Side-chain edits in a minibinder against a Bacteroidota ferric uptake regulator

A protein surface that mixes charged groups with a few nonpolar side chains poses two problems: a binder must cover the nonpolar atoms, and it must compensate the polar groups from which it displaces water. The target, a Fur family ferric uptake regulator from Bacteroidota, presented such a surface to a 72-residue helical minibinder.

Target sequence: MGPELEVKLEEKSIKPTTMRLLVLKKLVDSNVAISLNDLESKFDRADKATLYRTLKTFEKKKLIHSIEDGTGAVKYALCEEGCACEPKDQHTHFHCIKCNETYCLTQSKIPAASIPAGFNALSVSMVYQGVCNKCS

Starting binder: SDEEIYKFKARKFAKMNFEQQKSFLFVVLLSSAYHLKVLGKYIVKEMGRENFRKLLEESGFDEKDIAYIMSN

Computed backbone of the complex, before any changes:
């Protein structure tokens, strides 16, 4: 368990530290995207600024990606293995309006759209709003 | 009204010391990045754009989040 987490960090050029390993563990164990607030609740007395910096390091190094799911809070989820988190690697997300959890639909690609000539899209995102299977 | 609530919060924020301001910014961020952006408009009016930018930098916000918060 620990050696696999250290390898994941090193593959992204992130020096392993105790805090980084603990945060990564929480992300790996989660099957839903998590907010900074959700992450803080999983630690007894973690400093908010420290958790923020950890998530920003992970995002900058393309270990995680951020999701705006319509709630106003930013959520985070692990990038797929081998993914560079480029526009072509982006998948859809699903926000449940009942439980407020946000799922990564990693097998659902964002449909191609016509973009006017001269426009240069840098990213795309798609979030379904609905009711998940647990809340149905 | 929401505008009066934001004005009140911005005035109170401007009177805080640095550690209080830093803590407050992260508490608001945990709730809603959007609400922090909206509140930032009023904070800029209270303390000035450059002072608020420096405060965000000293608090540890990254450049992307600073740009978002200050995009008013």
């Amino acid at each position: 368990m620990g050696p696999e987490l250290e390898v994941k960090l090193e593959e992204k050029s992130i020096k392993p530290t105790t805090m980084r390993l603990l945060v990564l563990k929480k992300l790996v164990d989660s099957n839903v995207a998590i907010s900074l607030n959700d992450l803080e609740s999983k630690f007894d007395r973690a400093d908010k600024a420290t958790l923020y910096r950890t998530l920003k390091t992970f995002e900058k190094k393309k270990l995680i990606h951020s999701i705006e799911d319509g709630t106003g809070a930013v959520k985070y989820a692990l990038c797929e293995e081998g993914c560079a988190c480029e526009p072509k690697d982006q998948h859809t997300h699903f926000h449940c309006i009942k439980c407020n959890e946000t799922y990564c639909l990693t097998q659902s690609k964002i449909p191609a759209a016509s973009i006017p000539a001269g426009f240069n899209a840098l990213s795309v995102s798609m979030v379904y709003q609905g009711v998940c299977n647990k809340c149905s | 009204s929401d505008e009066e609530i934001y004005k009140f919060k911005a005035r109170k924020f401007a009177k805080m010391n640095f550690e209080q301001q830093k803590s407050f910014l992260f508490v608001v961020l945990l709730s809603s990045a959007y609400h922090l952006k909206v509140l930032g408009k009023y904070i800029v009016k209270e303390m000035g754009r450059e002072n608020f930018r420096k405060l965000l930098e000293e608090s540890g916000f990254d450049e992307k989040d600073i740009a978002y918060i200050m995009s008013n």

However plausible, all structures and binding effects described here were predicted, not measured. Each design was made by editing the best binder so far, called the reference, and was compared with it. The first reference was the starting binder, which had no reliable placement on the target.

1. K22W/V27D/G60A changed two residues in helix 2 and a loop glycine, none with assignable contacts. The design was inferior by the score. Its placement remained uncertain, so no contact explained the decline.

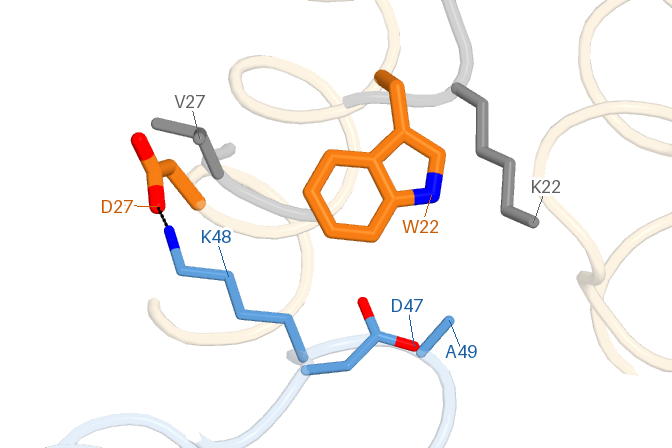
K22W/V27D is shown near target D47, K48 and A49, with old side chains gray, new ones orange and target residues blue. These views use one predicted model apiece and draw its polar contacts as dashes; a bond that most other predictions lack is treated as absent in the text.

2. S32N/A33I/D65Y enlarged residues in a loop, helix 3 and helix 5, whose partners were likewise unknown. By the model, binding became less likely, and no dependable interface emerged.

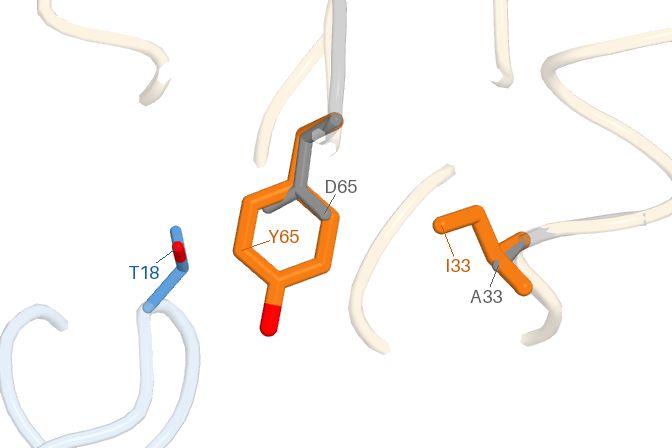
A33I/D65Y is shown near target T18, with the old binder overlaid on the new pose.

3. A33R/G60F/D62E put a positive charge in helix 3 and a ring and a longer acid in a loop, at positions without established contacts. The score rated this design inferior. Its position on the target was unresolved.

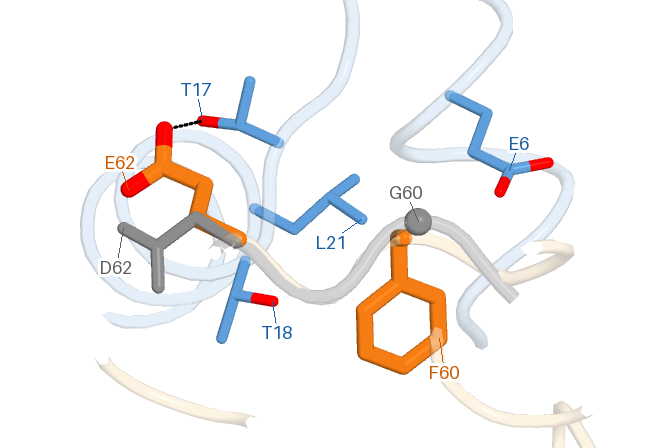
G60F/D62E is shown near target E6, T17, T18 and L21, with the old binder overlaid on the new pose.

4. L29I/D65E made conservative replacements in helices 2 and 5, where the old residues had no defined partners. The result was inferior by the score, again without a trustworthy complex to interpret.

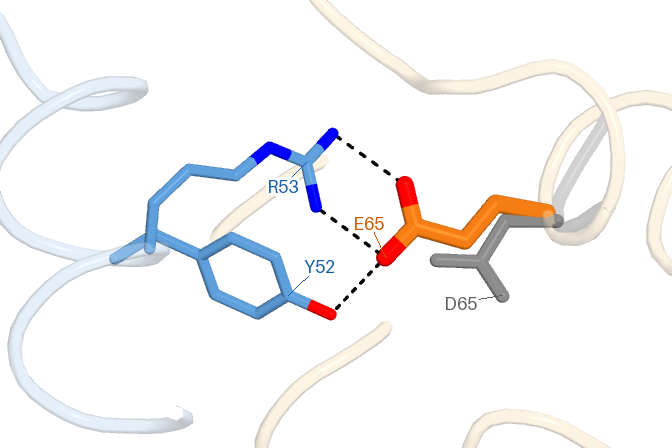
D65E is shown near target Y52 and R53, with the old binder overlaid on the new pose.

5. D62N/K64R/D65I removed two acids and exchanged one base in helix 5 and the preceding loop, all without known contacts. The model judged binding less likely and still could not place the binder reliably.

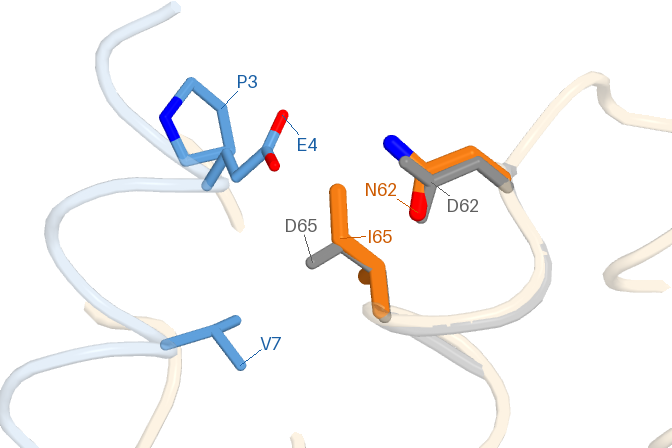
D62N/D65I is shown near target P3, E4 and V7, with the old binder overlaid on the new pose.

6. F26V/G60Y removed a ring from helix 2 and added one to a loop, at positions with undetermined partners. This design was inferior by the score, and its binding mode stayed unclear.

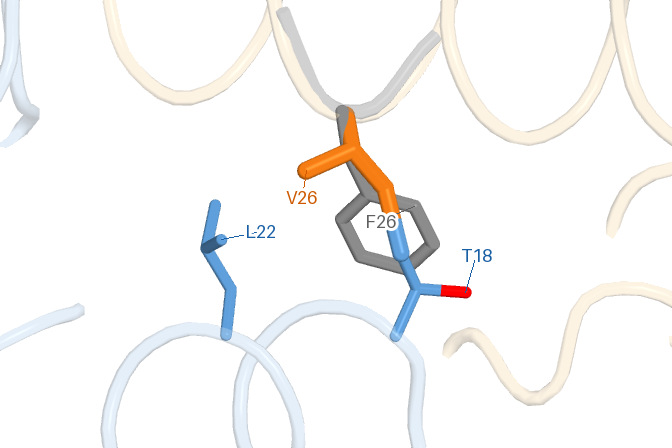
F26V is shown near target T18 and L22, with the old binder overlaid on the new pose.

7. S23E/V27K/L30F placed two charges and a ring along helix 2, replacing residues without assignable contacts. By the model, the design was far more likely to bind, and it became the reference. In the now well-defined complex, binder F30 nestled among target L36, N37, E40, K48 and L51. Binder K27 only grazed target K48, and binder E23 had no persistent partner. The ring's packing suggested a reason for the gain, although this design did not separate the three edits.

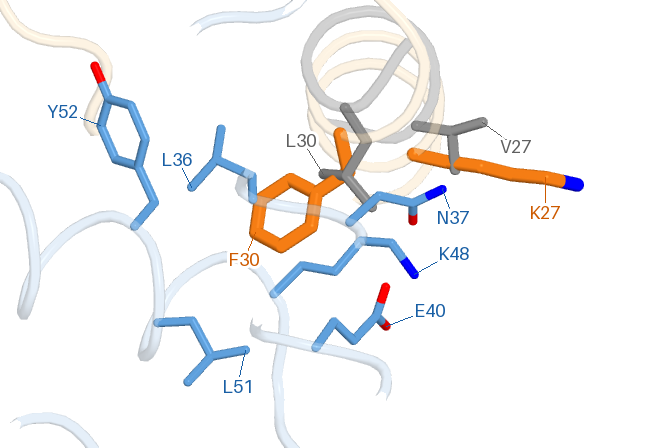
V27K/L30F is shown with target L36, N37, E40, K48, L51 and Y52.

8. F30L restored leucine where the ring had contacted target L36, N37, E40, K48 and L51. The design was far inferior by the score and lost its defined placement. Binder E23 and K27 were therefore insufficient without F30, probably because leucine filled this patch less completely than the broad ring.

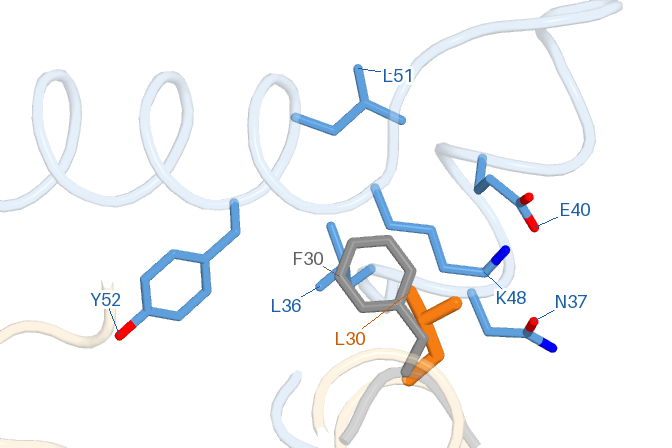
F30L is shown with target L36, N37, E40, K48, L51 and Y52.

9. D62W replaced a loop aspartate that hydrogen-bonded to target Y52 and formed a salt bridge with target K56, while lying near the like-charged target E59. Binding became far less likely by the model, and no reliable complex remained. Lost polar bonds, added bulk or both plausibly outweighed any relief of repulsion.

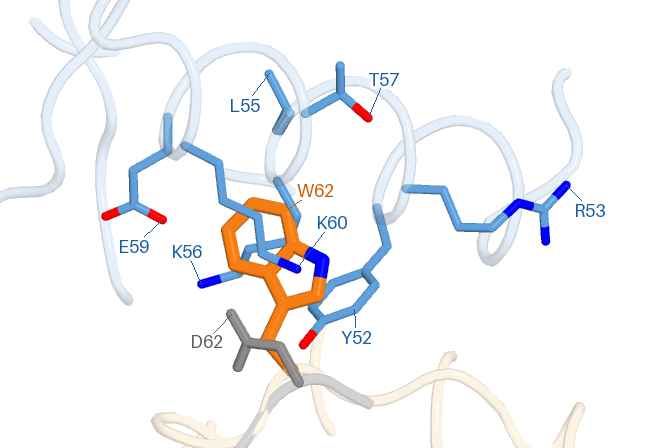
D62W is overlaid on the earlier pose, near target Y52, K56, E59 and K60.

10. F26V/Y34H/D62Q altered three contact points. In helix 2, F26 had rested against target K48, A49 and Y52; in helix 3, Y34 had shared a backbone hydrogen bond with target G72; and loop residue D62 had engaged target Y52 and K56. The design was far inferior by the score and could not be placed with confidence. Reduced packing and removal of the acid were plausible but inseparable causes.

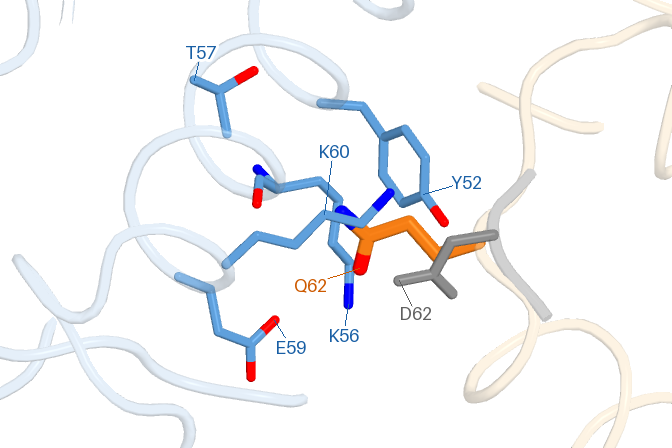
D62Q is overlaid on the earlier pose, near target Y52, K56, E59 and K60.

11. Q21R/S59A changed residues in helices 2 and 4 that made no lasting contact with the target. The design was superior by the score, and both edits were carried forward. Neither new residue engaged the target consistently, so the contacts did not explain the gain.

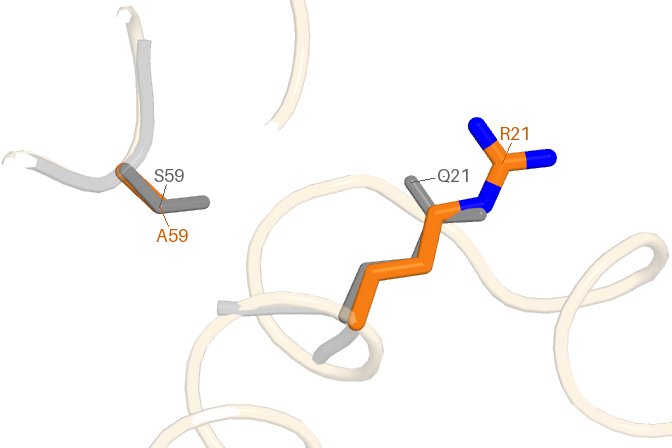
Q21R/S59A is shown with no target residue close enough to draw.

12. L29E/F30Q made two helix 2 residues polar. Binder L29 had lain against target L36 and Y52, while F30 occupied its patch and hydrogen-bonded through its backbone to target N37. The model rated binding far less likely, and the placement became uncertain. Burying polar groups against the target's leucines was probably unfavorable.

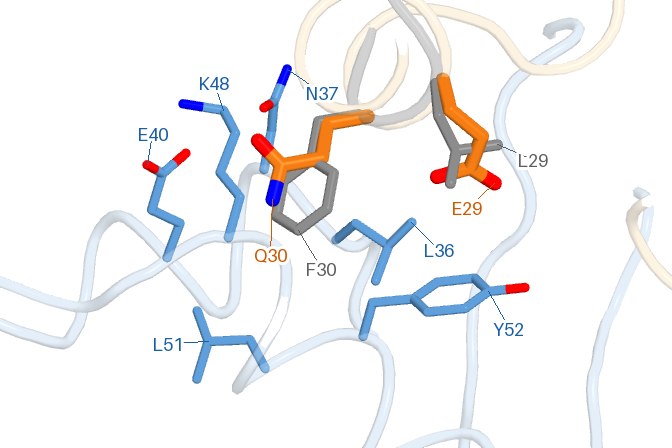
L29E/F30Q is overlaid on the earlier pose, near target L36, N37, L51 and Y52.

13. G60I/F61Y enlarged two loop residues that had only brushed target Y52. The result was far inferior by the score, with no dependable interface. A branched side chain may have disturbed a turn that glycine allowed, but the added hydroxyl could also have contributed.

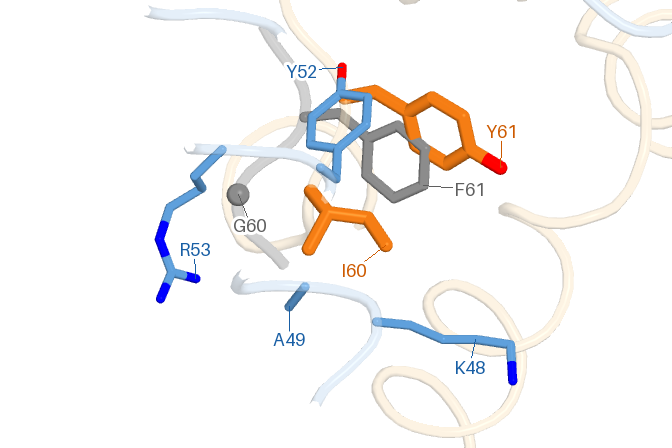
G60I/F61Y is overlaid on the earlier pose, near target K48, A49, Y52 and R53.

14. A33Q lengthened a helix 3 residue whose backbone hydrogen-bonded to that of target G72. The design was more likely to bind by the model and became the reference. Binder Q33 kept that bond and also reached target V74, and this added packing probably accounted for the gain. Isoleucine and arginine had been tried here only alongside other edits in poorly placed binders, so they offered no fair comparison.

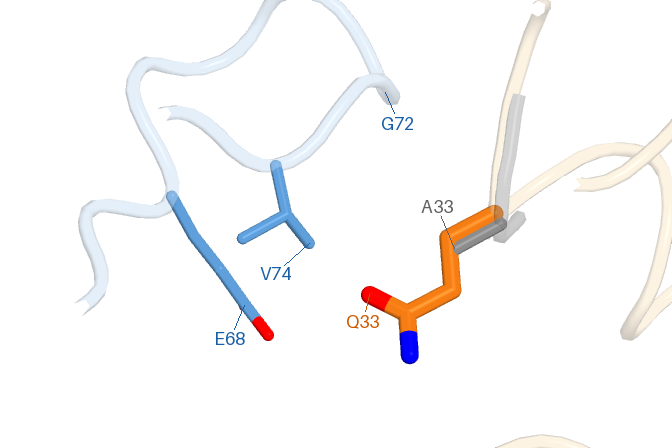
A33Q is shown with target E68, G72 and V74.

15. F61Y added a hydroxyl to a loop ring in marginal contact with target Y52. By the score, the design was inferior. Binder Y61 made the same faint contact, which left the decline unexplained. Because the placement survived, G60I may have contributed to the larger loss in design 13, although the reference had since changed.

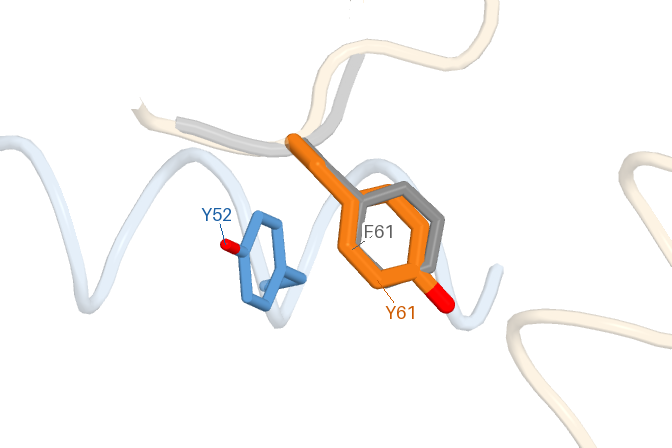
F61Y is shown beside target Y52.

16. L29I/G60P replaced the helix 2 leucine that lay against target L36 and Y52, and the loop glycine that skimmed target Y52 and R53. The model found binding less likely. Binder I29 only grazed its two partners, while P60 kept glycine's light contacts. Binder F61 and D62 gained packing against target Y52, and D62 moved its salt bridge from target K56 to K60, away from target E59. Poorer fit of the beta-branched isoleucine or rearrangement of the loop could have been responsible.

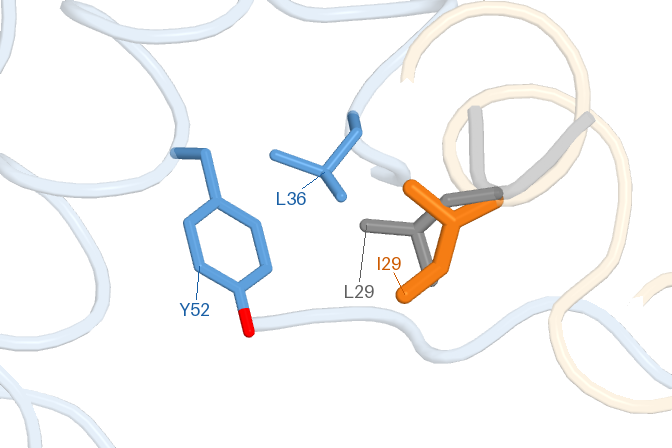
L29I is shown with target L36 and Y52.

17. F30L/E46Y replaced the ring seated among target L36, N37, E40, K48 and L51, together with a helix 3 acid that had no regular partner. The design was far inferior by the score. Binder L30 still met target L36, N37 and K48 but lost E40, L51 and the hydrogen bond to N37, and binder Y46 found no stable contact. Elsewhere, binder E23 gained a salt bridge with target K48, while binder Y34 lost packing against target G72. Together with design 8, this pointed to loss of the ring as the likely main cause.

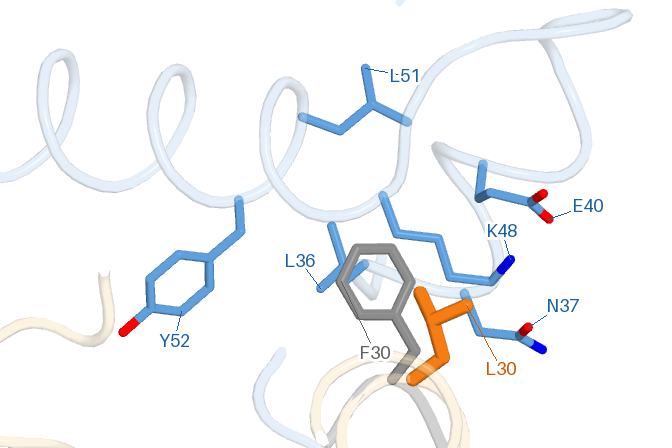
F30L is shown with target L36, N37, E40, K48, L51 and Y52.

18. K27D/Y34S reversed a helix 2 charge that grazed target K48, and shortened a helix 3 residue that lay against target G72 and bonded to its backbone. The design was about as likely to bind by the model, and the reference was retained. Binder D27 formed a salt bridge with target K48, and binder S34 preserved both interactions with target G72. The tyrosine ring thus appeared dispensable and the new bridge of little value, although opposing effects could have cancelled.

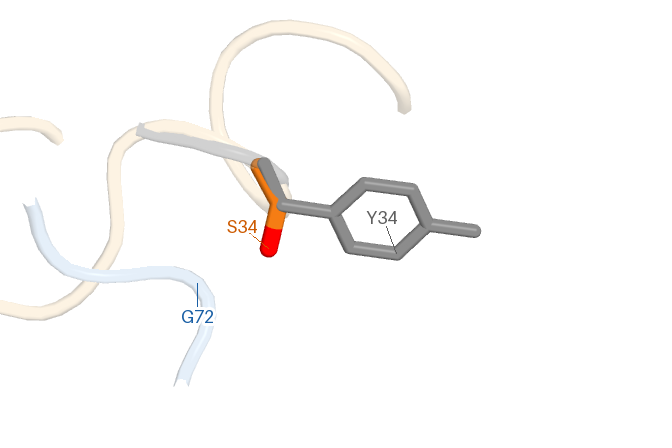
Y34S is shown beside target G72.

The best binder overall was design 14, which carried Q21R/S23E/V27K/L30F/A33Q/S59A. It was far superior to the starting binder by the score, and its interface was predicted with confidence.

Final binder: SDEEIYKFKARKFAKMNFEQRKEFLFKVLFSSQYHLKVLGKYIVKEMGRENFRKLLEEAGFDEKDIAYIMSN

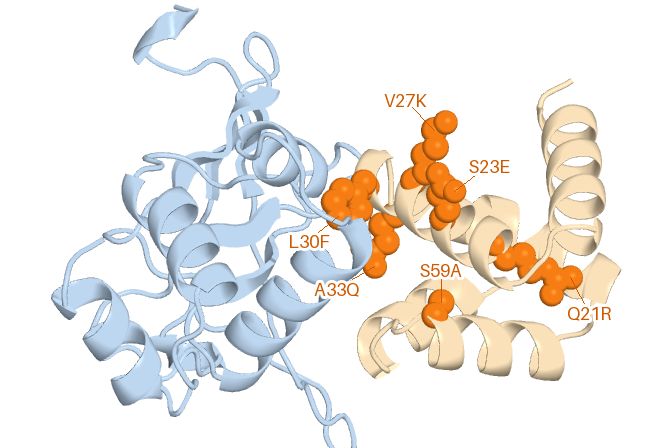
The final complex is shown with the target pale blue, the binder pale orange and side chains that differ from the start as orange spheres.

Against this target, the predictions favored a nonpolar face on binder helix 2 with polar contacts on either side. The clearest preference was for phenylalanine at binder position 30, reaching target L36, L51 and their neighbors. Beside it, aromatic F26 and aliphatic L29 covered target Y52, although neither was edited alone. On one side, a small acid suited binder position 62, where it engaged target Y52 and K56. Binder D65 shared those partners, and binder K64 paired with target E59, but neither was tested in a well-placed binder. On the other side, binder residues 32 to 34 hydrogen-bonded to the backbone of target G72, with glutamine preferred to alanine at 33 and a small side chain apparently tolerated at 34.

The predictions disfavored leucine at binder position 30, tryptophan at 62 and tyrosine at 61. On the weaker evidence of combined edits, they also argued against shrinking F26, making positions 29 and 30 polar, or replacing the loop glycine at 60.